Scientist: The target is L-rhamnose mutarotase from Actinomycetes: MTTRIALALKLPAEALPEYARRHRDMSDDMRTSITAHGGRNFSIFAAPALGVVIVYVEVDRMDLWSRGADTEITKAWWSYMAQIMPTNEDLSPVSTDLDLVFHLD

The starting nanobody is: QVQLQESGGGLVQAGGSLRLSCTTSGFWFSISAMSWFRQAPGEEREFVGAITGIKGRTDYADSVKGRFTISRDNAKNTFYLQMNSLKTEDTAVYYCAKSQIRGIYKDVEAINYWGQGTQVTVSS

Folding the sequences together gives this model.
Amino acid sequence: MTTRIALALKLPAEALPEYARRHRDMSDDMRTSITAHGGRNFSIFAAPALGVVIVYVEVDRMDLWSRGADTEITKAWWSYMAQIMPTNEDLSPVSTDLDLVFHLD
Amino acid sequence: QVQLQESGGGLVQAGGSLRLSCTTSGFWFSISAMSWFRQAPGEEREFVGAITGIKGRTDYADSVKGRFTISRDNAKNTFYLQMNSLKTEDTAVYYCAKSQIRGIYKDVEAINYWGQGTQVTVSS
């Protein structure tokens, strides 16, 4: 069963160009970690008028995905991104979960 | 769709133990703050404890510190409340709970999702 996850991450509008650049330059190791932990169609939408980006990912195996957050690759990525965005104490992004209210295949 | 389902409630004598489970689906469990609240008849829901963050940091209400322990199993998307040295004042319906905002776990008014609840009754 596919779980469709969406998050709104706080991001000041002035940080968006650097945010986009860092994702464009994402390491092969981080790219591989996302897919190896079951992520598909990982997409990020900018909404600078709302002060957020929207992260979307589809996950078929939530047990796999759950292990990815506790990897050194993810921790390093979060530490790097923390330089330009608000984060929690564990350096994960300040975020709000979004509810899926409709899906059409 | 976020789903939270409690189980493991029941009747237990004072001084006894009980373990509650909350199974979850529809969200990124391993990074979420997950909480236990309880509600005795005629009272408002009160915070019991939470597990939050990647490292699984826990926080507890003063009334249960040292007696209750929260843990989680990320592979099963389940977290637990181990209740030891139970007292009659622990009698309540216990709820698992989640806010949409990561890191928010104590404020009843900031909780967006509640389970159906499981009754814990502690007899003298």
């Amino acid at each position: 069963m596919t779980t469709r996850i969406a998050l709104a991450l706080k991001l000041p509008a002035e940080a968006l160009p650097e945010y986009a650049r860092r994702h464009r330059d994402m390491s092969d190791d981080m790219r591989t970690s996302i897919t190896a932990h079951g992520g598909r169609n990982f997409s990020i939408f900018a909404a600078p008028a709302l002060g957020v980006v929207i992260v979307y990912v589809e996950v078929d195996r939530m047990d796999l995905w759950s292990r990815g957050a506790d990897t050194e690759i993810t921790k390093a990525w979060w530490s790097y991104m923390a330089q330009i965005m608000p984060t929690n104490e564990d350096l994960s992004p300040v975020s709000t979960d979004l509810d899926l209210v409709f899906h059409l295949d | 769709q976020v789903q939270l389902q409690e189980s493991g409630g029941g009747l237990v004598q004072a001084g006894g133990s009980l373990r509650l489970s909350c199974t979850t689906s529809g969200f990124w469990f391993s990074i979420s703050a997950m909480s236990w609240f309880r509600q005795a008849p005629g009272e408002e829901r009160e915070f019991v404890g939470a597990i939050t963050g990647i490292k699984g940091r826990t926080d507890y209400a003063d009334s249960v510190k040292g007696r209750f322990t929260i843990s989680r199993d990320n592979a099963k998307n389940t977290f637990y409340l181990q209740m030891n040295s139970l007292k009659t004042e622990d009698t309540a319906v216990y709820y698992c709970a989640k806010s949409q905002i990561r890191g928010i776990y104590k404020d009843v008014e900031a909780i967006n999702y509640w389970g159906q609840g499981t009754q814990v009754t502690v007899s003298s």

Colleague: Every structure and binding outcome here comes from prediction, not measurement.

Scientist: Numbering each chain sequentially, the first trial changes the binder's K to N at position 55 and S to A at 99. K55 has no steady contact, and S99 grazes target D97. Is it worth synthesizing for tighter binding?

Colleague: Likely yes; predicted binding improves, making it the incumbent. N55 only brushes target D90 and A99 still grazes D97, so the contacts don't explain the gain.

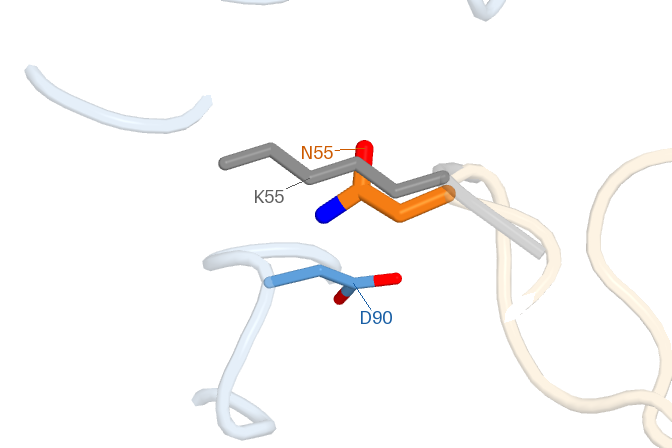
K to N at position 55 near D90, with the old side chain gray, the new orange and target residues blue. Throughout, dashed lines are the polar contacts of just the one model drawn; some don't hold up in repeat predictions, and the text doesn't count them.

Scientist: In CDR1, W28 rests against target L7 and W65, and S30 hydrogen-bonds to target S66's backbone. Characterise W to Y at position 28 with S to T at 30.

Colleague: Greatly impaired predicted binding, with no reliable placement. A smaller ring or an added methyl might spoil the fit.

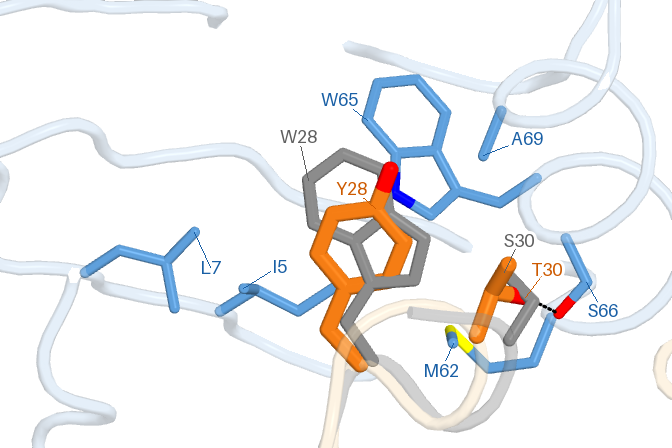
W to Y at 28 and S to T at 30, near target L7, W65 and S66.

Scientist: CDR2's I54 lies against target A69, D70, W78 and D90. After I to R at position 54 and W to T at 28, is binding more or less avid?

Colleague: Far less, the prediction suggests, and no dependable pose emerges. Losing tryptophan's broad nonpolar surface could suffice, though neither change is isolated.

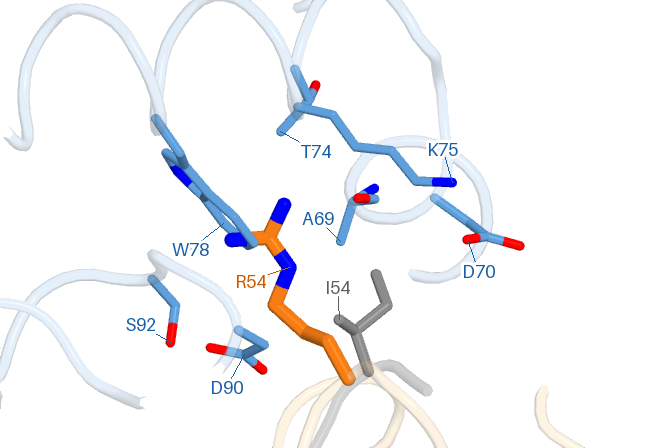
I to R at 54, laid onto the earlier pose near target W78 and D90.

Scientist: What happens with I to K at that same position 54, plus A to K at 99, which grazes target D97?

Colleague: Predicted binding deteriorates sharply. The binder's placement is uncertain, so contacts can't implicate either lysine.

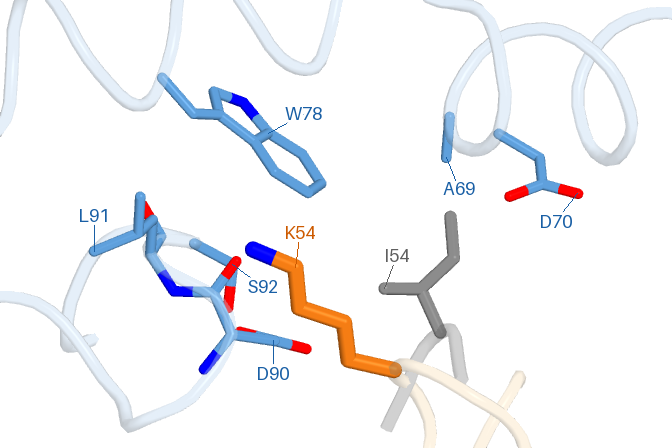
I to K at 54, overlaid on the earlier pose near target D70, W78 and D90.

Scientist: Binder S32 and N55 lightly touch target D97 and D90, respectively. Is S to H at position 32 with N to R at 55 worth making?

Colleague: No, it's predicted to bind worse. H32 hydrogen-bonds to D97, but R55 approaches target K75, and repulsion between those positive charges may outweigh the bond.

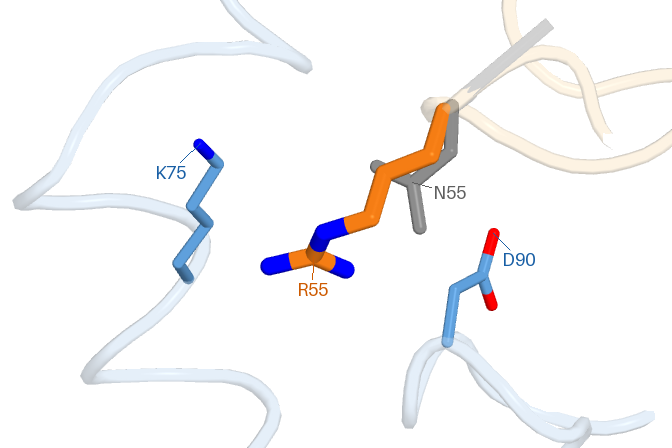
N to R at 55, near target K75 and D90.

Scientist: Characterise I to T at position 54, beside target W78 and D90, with I to E at 101, a CDR3 residue skimming target S95 and T96.

Colleague: Improved predicted binding, so both carry forward. T54 gives up target A69 and D70 but keeps the W78 packing and its backbone bond to D90. It adds a hydrogen bond to D90, against which binder N55 now settles. E101 remains peripheral, so threonine's hydroxyl is a plausible but unproven cause.

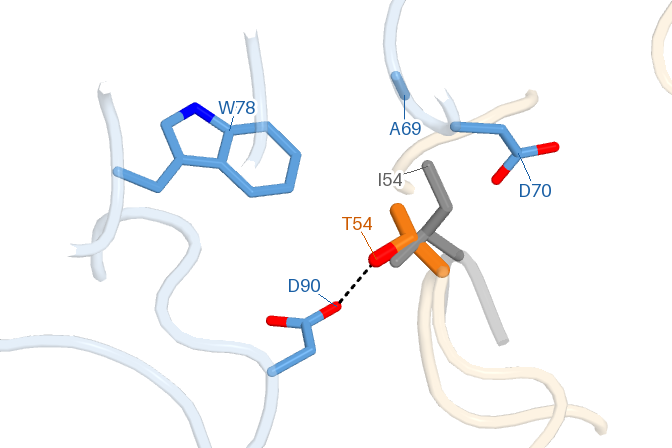
I to T at 54, among target A69, D70, W78 and D90.

Scientist: Binder R102 salt-bridges target D90 and bonds to S92 and S95. Does R to G at position 102, with S to K at 30 against target S66, strengthen or weaken binding?

Colleague: It's expected to weaken it greatly, and no trustworthy pose results. Glycine removes the charged side chain, while lysine probably can't reproduce serine's short-range bond.

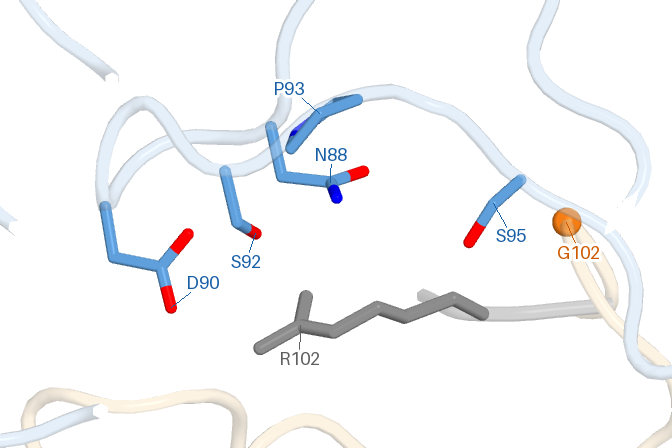
R to G at 102, laid onto the earlier pose near target D90, S92 and S95.

Scientist: What happens with S to L at position 30 and S to N at 32, where the serines bond to target S66 and brush D97, respectively?

Colleague: Modelled binding falls steeply. L30 leans on target A69 and D70 without the S66 bond, and N32 stays marginal. Binder W28 loses contact with target I5, and R102 its D90 salt bridge, suggesting that added bulk shifts the binder.

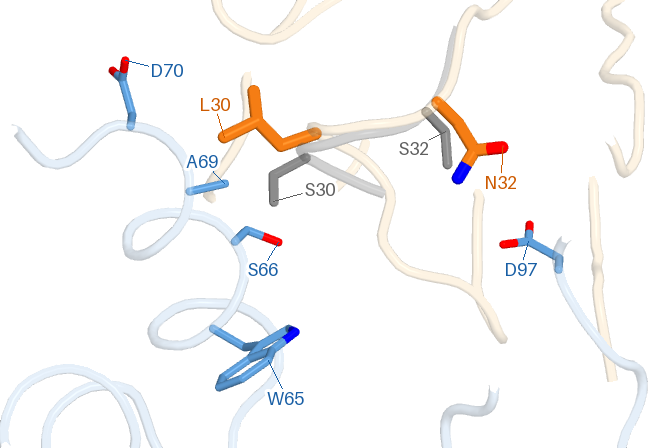
S to L at 30 and S to N at 32, near target S66, A69, D70 and D97.

Scientist: Binder Y113 packs against and hydrogen-bonds to target D99. Is Y to N at position 113 worth synthesizing alongside R to Y at 102, the partner of target D90, S92 and S95?

Colleague: No, predicted binding is far worse. Y102 trades those bonds for packing against target N88, and N113 makes no lasting contact. Both losses could matter.

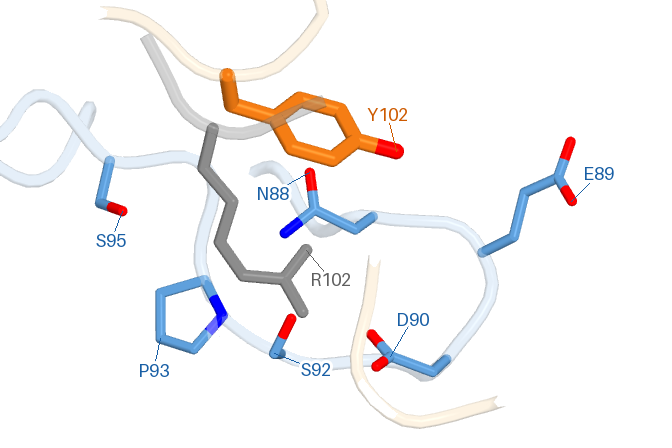
R to Y at 102, near target N88, D90 and S95.

Scientist: Binder I31 sits against target W78, while G103 has no steady partner. Characterise I to T at position 31 with G to N at 103.

Colleague: Better computed binding, giving a new incumbent. T31 only skims target A69 and W78, and N103 skims N88. Binder R102 leaves target D90 and S92, gaining packing against L7 and S95 and another S95 hydrogen bond, while binder N55 loses its D90 packing. That rearrangement may matter more than the new side chains' own contacts.

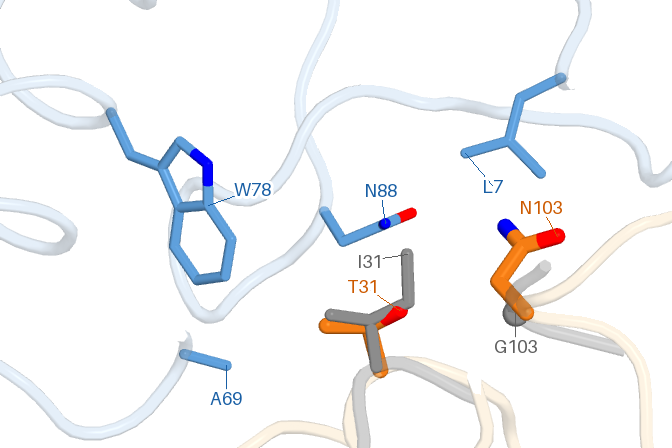
I to T at 31 and G to N at 103, near target A69, W78 and N88.

Scientist: Binder K98 salt-bridges target D97, and S30 still holds S66. After K to H at position 98 and S to G at 30, is binding more or less avid?

Colleague: Much less, by prediction. H98 offers D97 only a hydrogen bond, and G30 loses the S66 bond. Binder T54 and Q100 also shed bonds. Mostly uncharged histidine and hydroxyl-free glycine probably make poor substitutes.

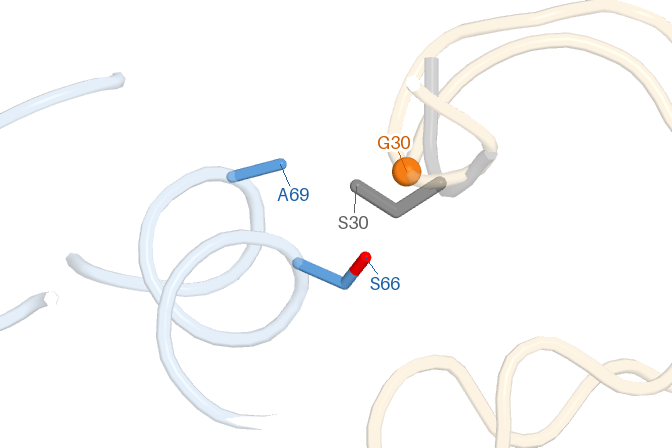
S to G at 30, near target S66 and A69.

Scientist: What happens with S to I at that same position 30, plus E to D at 101, which skims target S95 and T96?

Colleague: Predicted binding deteriorates badly, without a credible pose. Branched isoleucine may crowd the target helix, though aspartate could contribute.

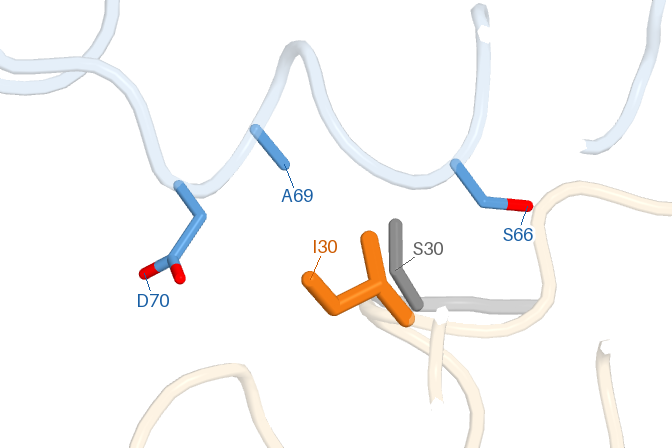
S to I at 30, near target S66, A69 and D70.

Scientist: The incumbent's W28 covers target I5, L7 and W65, and G53 brushes D90. Is W to T at position 28 with G to A at 53 worth making?

Colleague: No, it's expected to bind far worse. T28 touches and hydrogen-bonds to W65 but loses I5 and L7, while A53 still brushes D90. A polar bond apparently can't replace that hydrophobic coverage.

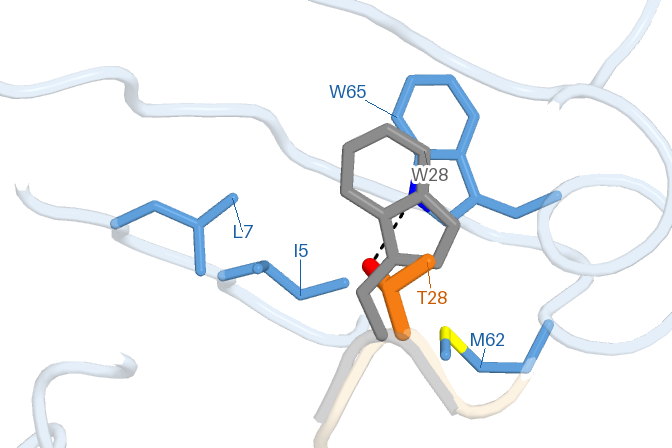
W to T at 28, near target I5, L7 and W65.

Scientist: Binder T54 engages target W78 and D90, while R102 contacts L7, S95 and T96 and salt-bridges D97. Characterise T to R at position 54 with R to S at 102.

Colleague: Essentially unchanged predicted binding, so the incumbent stays. R54 lies along target W78, S92 and P93. S102 keeps the backbone pairing with target S95 and bonds to N88 and the P93 and S95 backbones. Binder T52 and N55 pick up bonds to D90. These gains may offset the losses, and arginine at 54 is evidently tolerable in this setting.

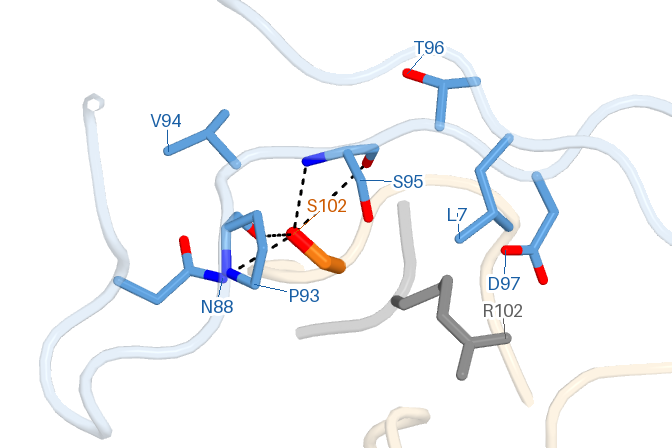
R to S at 102, near target N88, P93 and S95.

Scientist: Is binding tighter or looser after W to L at position 28, over target I5, L7 and W65, and N to R at 103, which grazes target N88?

Colleague: Far looser, as modelled. L28 reaches target I5 and M62 but not L7 or W65, and R103 scarcely meets N88 and V94. Binder Q100 gains packing, but T54 loses its backbone bond to D90. Hydrophobicity alone seems insufficient at 28.

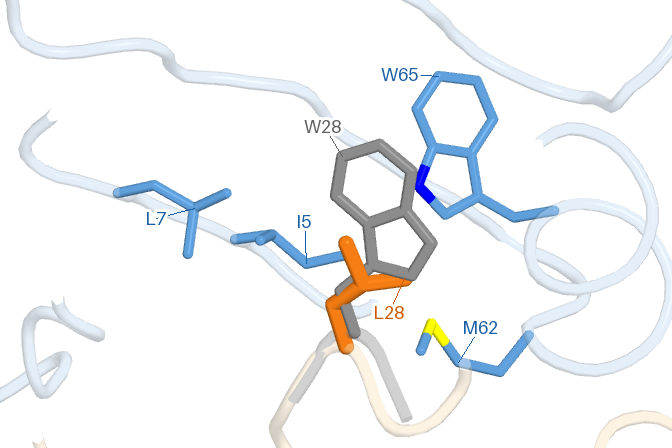
W to L at 28, near target I5, L7, M62 and W65.

Scientist: What happens with S to P at position 30, target S66's partner, and N to S at 103, beside target N88?

Colleague: Computed binding drops heavily despite new packing elsewhere. S103 still grazes N88, and P30 nestles against target S66 and A69 but cannot donate a hydrogen bond, which may be the main cost.

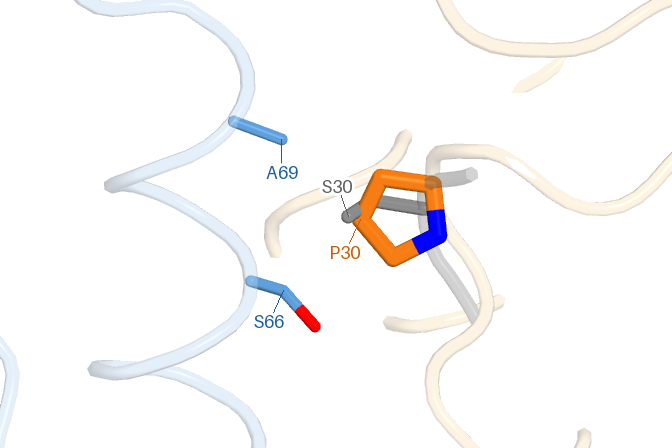
S to P at 30, near target S66 and A69.

Scientist: Which design is best overall?

Colleague: The one carrying T31, T54, N55, A99, E101 and N103. Its predicted binding is far better than the start's, with moderate confidence in the interface: QVQLQESGGGLVQAGGSLRLSCTTSGFWFSTSAMSWFRQAPGEEREFVGAITGTNGRTDYADSVKGRFTISRDNAKNTFYLQMNSLKTEDTAVYYCAKAQERNIYKDVEAINYWGQGTQVTVSS

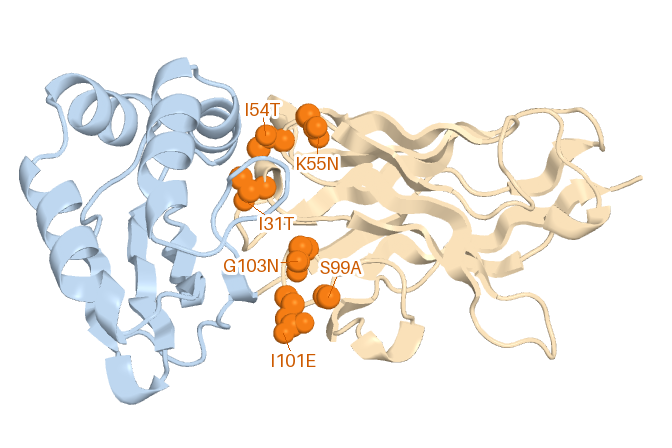
The final complex, with the target pale blue, the binder pale orange and side chains differing from the start as orange spheres.

Scientist: What does this target want from a binder?

Colleague: The predictions favor tryptophan at 28, spanning target I5, L7 and W65, and a small hydrogen-bond donor, serine, at 30 for target S66's backbone. At 54, threonine suits both target W78 and D90.

Along the target's S95 to D99 stretch, they favor backbone pairing through binder Q100 and R102, positive charges at 98 and 102 for D97, and tyrosine at 113 for D99. Serine at 102 with arginine at 54 is a comparable alternative. Binder R57 adds a salt bridge to target E89.

Because changes come in pairs, individual effects remain inferences. Still, the predictions argue against shrinking W28, replacing S30, stripping CDR3's polar contacts without compensation, or placing positive charge near target K75.